A nanobody against a bacterial plasmid stabilization protein

Consider an aspartate on the surface of a small bacterial protein. It sits in a helix, just after an isoleucine, so a negative charge lies beside a greasy patch. What should a binder place against such a pair? The protein is a plasmid stabilization protein, and the binder is a nanobody, a single antibody domain that reaches its target through loops called CDRs.

Target sequence: MYKILIKKSAEKDIDGINEPYLSAIINDIESLKENPRNINVKKLVNKSNEYRLRVGDYRVLFFIEEEEKVIKISRVIHRKDAYK
Starting nanobody sequence: DVQLVESGGGLVNPGGSLRLSCAASGRTVSDLNMGWFRQAPGKEREFVVAIRRTGKTLDAVSLEGRFTISRDNAKNTVYLQINSLRPEDTAVYYCASNDPKYLRNLVPPESYDYWGQGTLVTVSS

Computed backbone of the complex, before any changes:
């Protein structure tokens, strides 16, 4: 299983997210421990080892450090803000 | 390691207010996620309110905003303000913390690594 860590940038992002959406996002992030490449995950074009998990209207950006089995959550952003 | 000590419990009249304290040691409260839980006799431990390291608070909706968390970094202490006390608020109140580098839901008690011993609040009927 993978270990999931959160970067300070994502910690700041979740300040703006209220329940019930935050709990749903955290639950779907937990599913990455077993399968970090499920149907809701897409590898980002022109990015090395960077991925996006879709959770409703939110996008969770993360990196996979495969050798160490670590997932680092870098951003949690609303899809309307994803182009900024 | 983090050590947490609650205080401020006691007997109060219905409709009154009470402030509980949670003194922390080992780490600075501004570097932790902190939460308050309560346990009435014969019931499971129930989420009350939490504050993330960033200052964002999370309240139990069922408690109708009567419970407010705050921090005093100079005293390394977290408070629970309880207003409009009701007999059903009678419980042992617990302070808890976890490490913010792990992303966790703050509602389940299983998300917390360190717990105080609790302080009893009794609301007279």
């Amino acid at each position: 299983m993978y270990k999931i860590l959160i970067k300070k940038s994502a910690e700041k992002d979740i300040d703006g997210i209220n329940e019930p959406y935050l709990s749903a996002i955290i639950n779907d992030i937990e599913s990455l421990k077993e399968n970090p490449r499920n149907i809701n995950v897409k590898k980002l074009v022109n990015k090395s080892n960077e991925y996006r998990l879709r959770v409703g209207d939110y996008r969770v950006l993360f990196f996979i450090e495969e050798e160490e089995k670590v997932i680092k959550i870098s951003r949690v952003i609303h899809r309307k803000d994803a182009y900024k | 390691d983090v050590q947490l000590v609650e205080s401020g419990g006691g007997l109060v009249n219905p409709g009154g207010s009470l402030r509980l304290s949670c003194a922390a040691s080992g780490r600075t409260v501004s570097d932790l996620n902190m939460g308050w839980f309560r346990q009435a006799p014969g019931k499971e431990r129930e989420f009350v309110v939490a504050i993330r390291r960033t200052g964002k608070t999370l309240d139990a909706v069922s408690l109708e905003g009567r419970f407010t968390i705050s921090r005093d970094n100079a005293k390394n202490t977290v408070y629970l303000q309880i207003n409009s006390l009701r007999p059903e608020d009678t419980a042992v109140y617990y302070c808890a913390s976890n490490d913010p580098k792990y992303l966790r839901n703050l509602v389940p008690p299983e998300s917390y690594d360190y717990w105080g011993q609790g302080t009893l609040v009794t609301v007279s009927s």

The aspartate is target Asp15, its neighbor is Ile14, and Glu11 lies on the same helix. Beside them runs a strand with Ile4, Leu5 and Ile6. In the starting model, the binder's CDR2 faces the helix acids, while its CDR3 lies along the strand. Numbers simply count along each chain. Nothing here is measured: the structures are computed, and every effect reported rests on how a structure prediction model scores the interface. The running best design is called the template, and each mutant is compared with it.

Begin with two binder asparagines, Asn33 in CDR1 and Asn98 in CDR3, neither with a steady contact to the target. Could you give a verdict on Asn33→Asp/Asn98→Leu: a help, a hindrance, or neither? Prediction: a hindrance, and a large one. The template stays. The model finds no trustworthy placement for this mutant, and since the old residues held nothing steady, the contacts do not explain the loss.

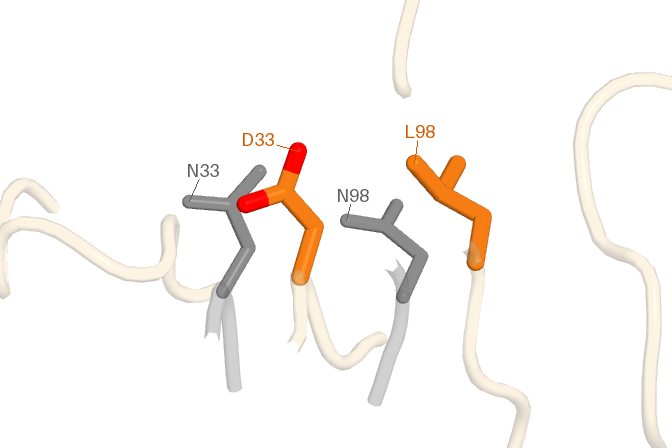
Asn33→Asp and Asn98→Leu in close-up, with the old side chains gray and the new ones orange; no target residue is near enough to be drawn. Here and below, any dashes link polar atoms that lie close in one sampled model; the description keeps to bonds found in a majority of the models.

Now two CDR3 neighbors. Binder Tyr102 lies against target Leu5, and Leu103 reaches Ile6, Ile26 and Ile29. For the Tyr102→Phe/Leu103→Trp mutant, which way does binding move? Prediction: downward, plainly. The template is unchanged. No reliable new contacts can be read; perhaps Trp is too bulky for the space Leu103 fills, though the edits are not separated.

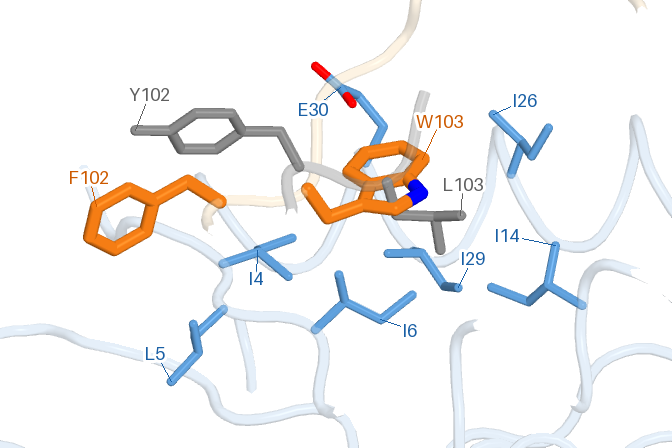
Tyr102→Phe and Leu103→Trp, with target Ile4, Leu5, Ile6, Ile14, Ile26, Ile29 and Glu30.

Binder Arg52, in CDR2, lies over target Ile14, and Asn105, in CDR3, only grazes Ser23 and Ile26. Should Arg52→Ser/Asn105→Asp go into the affinity-maturation round? Prediction: no; it seems to undermine binding badly. The template stays. The mutant's pose is too uncertain to read, but small Ser probably cannot cover Ile14 as Arg does. Asn105→Asp may also contribute.

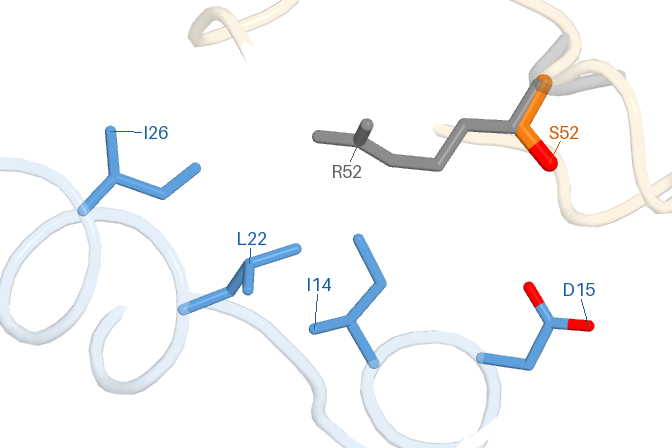
Arg52→Ser, laid onto the earlier design's pose, with target Ile14, Asp15, Leu22 and Ile26.

Binder Arg53 forms a salt bridge with target Glu11, and Tyr102 still rests on Leu5. Briefly: Arg53→Gln/Tyr102→Met and binding? Prediction: impairs it, by a wide margin. Neither edit is kept. No dependable pose emerges. Gln is uncharged and cannot form that salt bridge, a likely part of the cost, but Met102 changes at the same time.

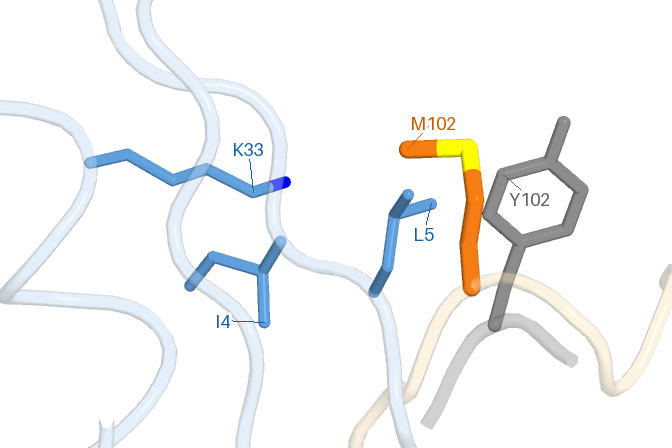
Tyr102→Met, with target Ile4, Leu5 and Lys33.

Return to binder Leu103, among target Ile6, Ile26 and Ile29, and change it alone. How does Leu103→Phe change affinity for the target? Prediction: probably raises it, plainly. Phe103 is carried forward into a new template. It now also lies against Ile4, Ile14 and Glu30, and its backbone hydrogen-bonds with that of Ile4. Nearby, Asn105 packs on Ile26 and its backbone hydrogen-bonds to Glu30. The larger aromatic ring probably covers more of the greasy patch.

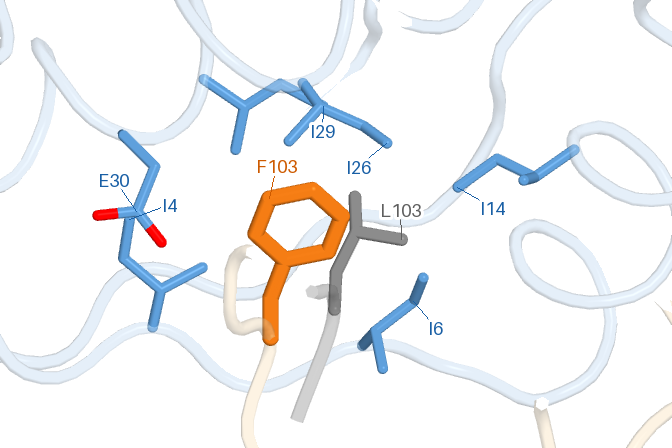
Leu103→Phe, with target Ile4, Ile6, Ile14, Ile26, Ile29 and Glu30.

In this template Tyr102 touches target Lys3 and Leu5, while Asn98 still has no steady contact. What is the verdict on Asn98→Leu/Tyr102→Leu: a help, a hindrance, or neither? Prediction: a help, and a large one. Both edits enter the template. Yet Leu102 keeps only the contact with Lys3, and Leu98 gains none, so the contacts do not account for the improvement or say which edit matters.

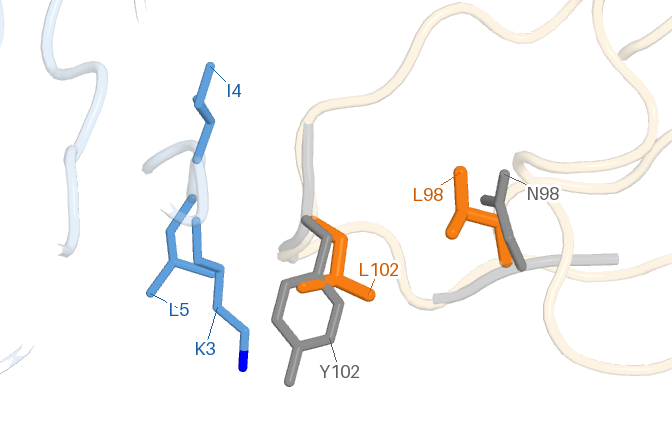
Asn98→Leu and Tyr102→Leu, with target Lys3, Ile4 and Leu5.

Back in CDR2, Arg52 now lightly touches target Ile14 and Ile26. The side chain of Lys56 hydrogen-bonds to the backbone of Asp15 and Ile17 and packs on Asp15 and Leu22. Which way does Arg52→Thr/Lys56→Leu move binding? Prediction: downward, steeply. The template stays. The mutant's contacts cannot be trusted. Leu has no polar group with which to replace the hydrogen bonds of Lys56, a probable loss, though Arg52 is gone too.

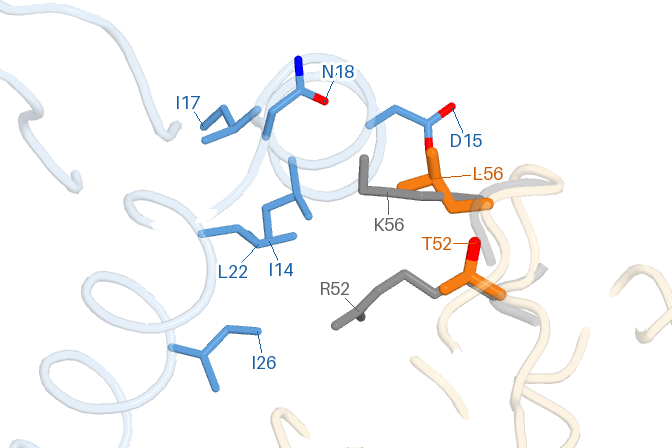
Arg52→Thr and Lys56→Leu, laid onto the earlier design's pose, with target Ile14, Asp15, Ile17, Asn18, Leu22 and Ile26.

Binder Thr54 packs on target Glu11 and Asp15 and hydrogen-bonds to Asp15; Val107, in CDR3, touches nothing steadily. Is Thr54→Arg/Val107→Arg worth taking into the affinity-maturation round? Prediction: yes; it seems to boost binding, plainly. Both edits join the template. Arg54 forms a salt bridge with Asp15, although it also sits near the like charge of Lys12. Arg107 just reaches Glu19, and Phe103 packs on Ile14. The new charge pairing with Asp15 probably helps, but the edits arrive together.

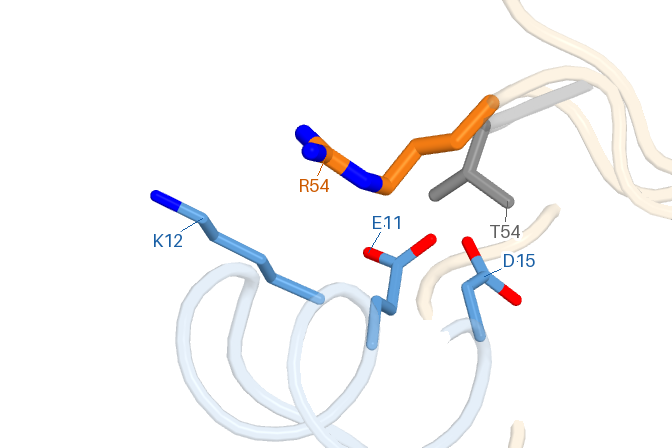
Thr54→Arg, with target Glu11, Lys12 and Asp15.

Two CDR3 residues make only light contacts: Pro100 with target Ile6 and Glu11, and Leu102 with Lys3, Ile4, Leu5 and Ile6. Briefly: Pro100→Phe/Leu102→Phe and binding? Prediction: impairs it, plainly. The template holds. Curiously, Phe100 packs on Glu11 and Phe102 on Lys3 and Leu5. Lys56 also gains packing on Ile14 and Leu22, Asn105 gains a hydrogen bond to Asn27, and Arg54 is no longer crowded by Lys12. These contacts do not explain the loss.

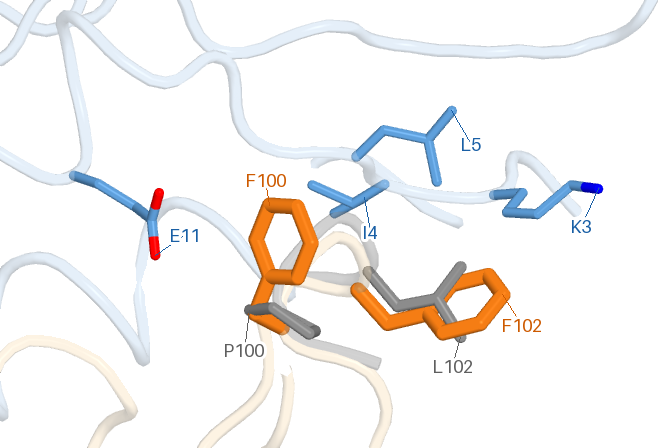
Pro100→Phe and Leu102→Phe, with target Lys3, Ile4, Leu5 and Glu11.

In the template, binder Arg52 forms a salt bridge with target Asp15. Asn105 packs on Ile26, and its backbone hydrogen-bonds to Glu30. How does Arg52→Ile/Asn105→Leu change affinity? Prediction: probably lowers it, by a lot. The template stays. No pose is firm enough to show new contacts. Ile has no charge to offer Asp15, which may explain part of the fall; the share due to Leu105 is unknown.

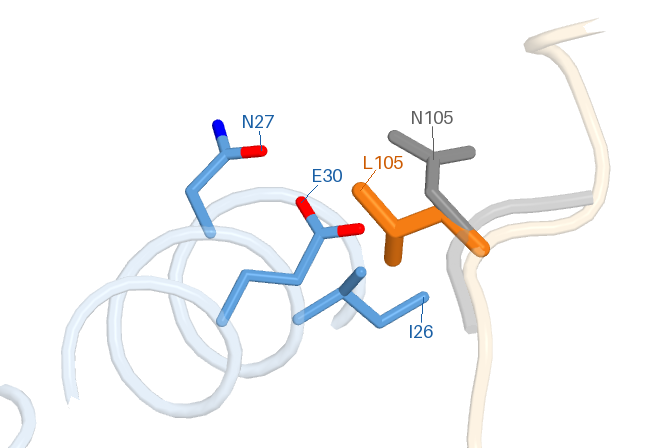
Asn105→Leu, laid onto the earlier design's pose, with target Ile26, Asn27 and Glu30.

Binder Arg53 keeps its salt bridge with target Glu11 while packing on Lys8, a like charge. Leu102 still makes light contact along the strand from Lys3 to Ile6. What of Arg53→Gln/Leu102→Lys: help, hindrance, or neither? Prediction: a hindrance, again large. Neither edit is kept, and the mutant's arrangement is unclear. The lost charge opposite Glu11 is a likely factor, but Lys102 may add its own cost.

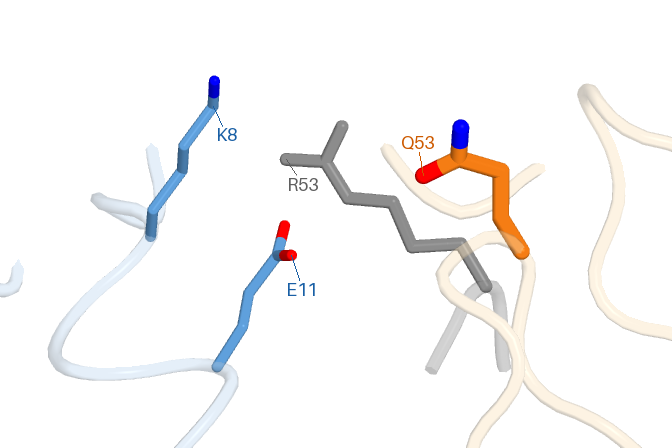
Arg53→Gln, with target Lys8 and Glu11.

Suppose only Leu102, with those same light contacts, is changed. For the Leu102→Tyr mutant, which direction does binding take? Prediction: downward, plainly. Leu102 stays. Tyr102 packs on target Lys3 and Leu5, so firmer contact accompanies a poorer result, and the contacts do not say why. Still, this single edit suggests that Leu102 contributes to the earlier gain it shared with Leu98.

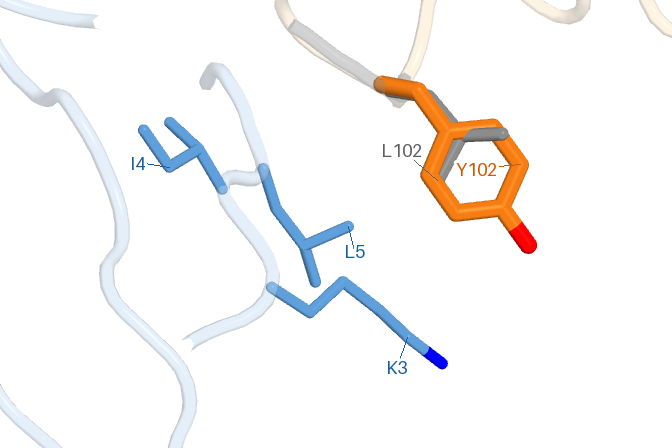
Leu102→Tyr, with target Lys3, Ile4 and Leu5.

Binder Arg52, salt-bridged to target Asp15, can also be changed alone. Should Arg52→Lys go into the affinity-maturation round? Prediction: optional; binding seems about the same. The template keeps Arg52. Lys52 retains the salt bridge and packs on Asp15, while Arg53 also packs on Glu11. Both side chains are positively charged, which probably explains why either serves.

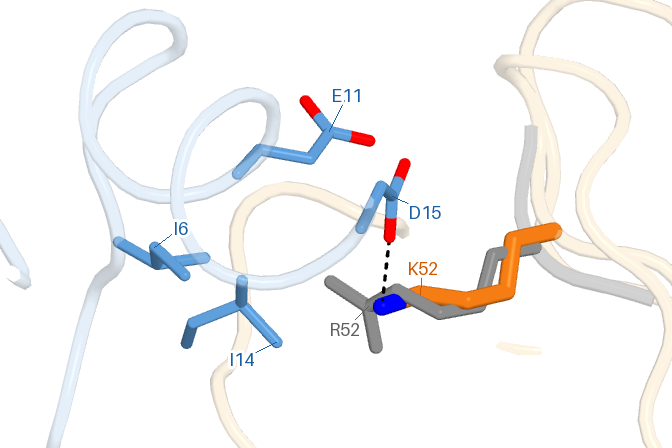
Arg52→Lys, with target Ile6, Glu11, Ile14 and Asp15.

Binder Arg54 packs on target Glu11, Lys12 and Asp15, with a salt bridge to Asp15 and a like charge near Lys12. Asn105 still packs on Ile26 and uses its backbone to reach Glu30. Briefly: Arg54→Trp/Asn105→His and binding? Prediction: impairs it severely. The template stays, and the mutant yields no settled pose. Trp is large but uncharged, so the salt bridge probably cannot be replaced; the effect of His105 is not isolated.

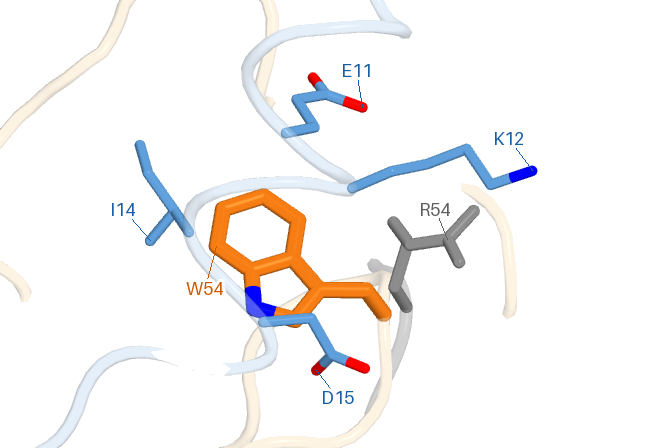
Arg54→Trp, with target Glu11, Lys12, Ile14 and Asp15.

Take the same Arg54, with the same partners, and reverse its charge. How does Arg54→Asp change affinity for the target? Prediction: probably lowers it, greatly. Arg54 stays. The model cannot settle on a pose, but a negative side chain near Glu11 and Asp15 would likely be repelled, and here no second edit shares the blame.

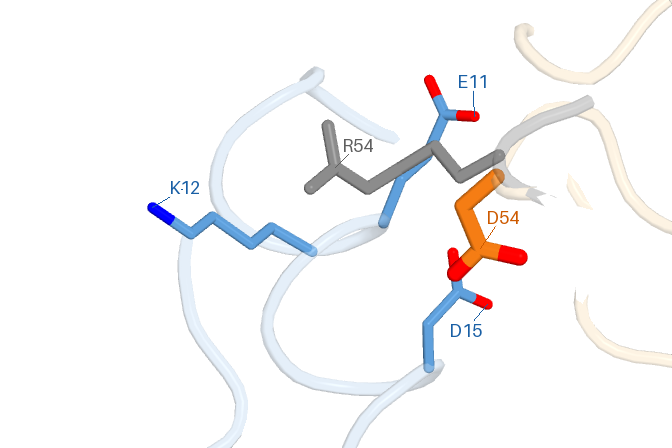
Arg54→Asp, laid onto the earlier design's pose, with target Glu11, Lys12 and Asp15.

Finally, Arg54, still salt-bridged to target Asp15, is paired with binder Lys101, whose backbone hydrogen-bonds with that of Ile6. Is Arg54→Thr/Lys101→Asp a help, a hindrance, or neither? Prediction: a hindrance, plainly. The template is retained. Thr54 packs on Glu11 and Asp15 and hydrogen-bonds to Asp15, and Asp101 keeps the backbone link. Phe103, however, no longer packs on Ile14. Losing the charge pairing with Asp15 may matter, but Asp101 clouds the case.

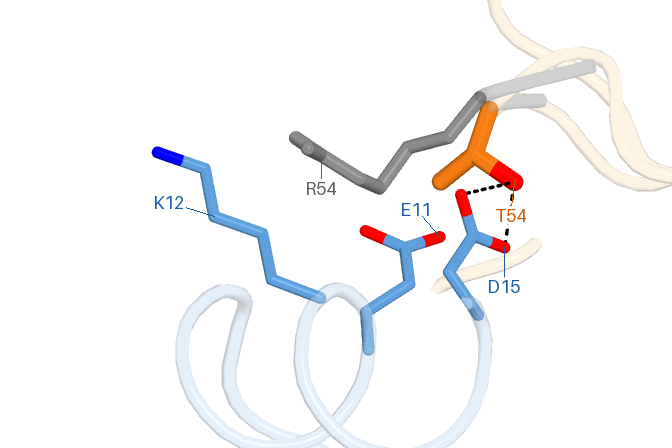
Arg54→Thr, with target Glu11, Lys12 and Asp15.

The overall best is therefore the template that gained Arg54 and Arg107, which also carries Leu98, Leu102 and Phe103. It is predicted to be far better than the start, with a confidently modelled interface.

Final nanobody sequence: DVQLVESGGGLVNPGGSLRLSCAASGRTVSDLNMGWFRQAPGKEREFVVAIRRRGKTLDAVSLEGRFTISRDNAKNTVYLQINSLRPEDTAVYYCASLDPKLFRNLRPPESYDYWGQGTLVTVSS

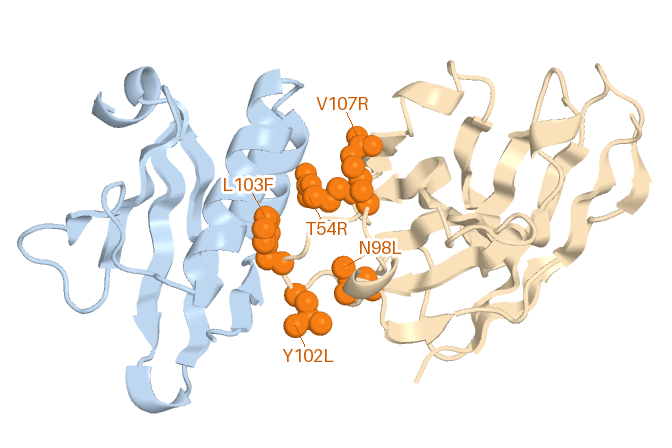
The whole final complex, target pale blue and binder pale orange, with the side chains that differ from the start as orange spheres.

So what does this target want from a binder? The predictions favor positive charge in CDR2, facing the helix acids. At position 52, Arg or Lys serves Asp15 about equally, while mutants with Ser, Thr or Ile there fare far worse, always alongside another edit. Position 53 appears to want Arg opposite Glu11, though Gln is tried only in company. At 54, Arg is favored and Asp is clearly to be avoided; the evidence against Thr and Trp is shared with other edits. Lys56, which bonds to the target's backbone, looks worth keeping, with the same caution.

In CDR3, position 103 wants a greasy side chain against the isoleucines, and Phe is favored over Leu. Trp looks risky, but is tried only with a second edit. Position 102 favors Leu over Tyr, for reasons the contacts do not reveal. Asn105 is best left alone for now, since every mutant that changes it also changes something else. The roles of Leu98 and Arg107 remain open. More contact does not always mean a better predicted binder: matching charge to charge and grease to grease is the safer guide here.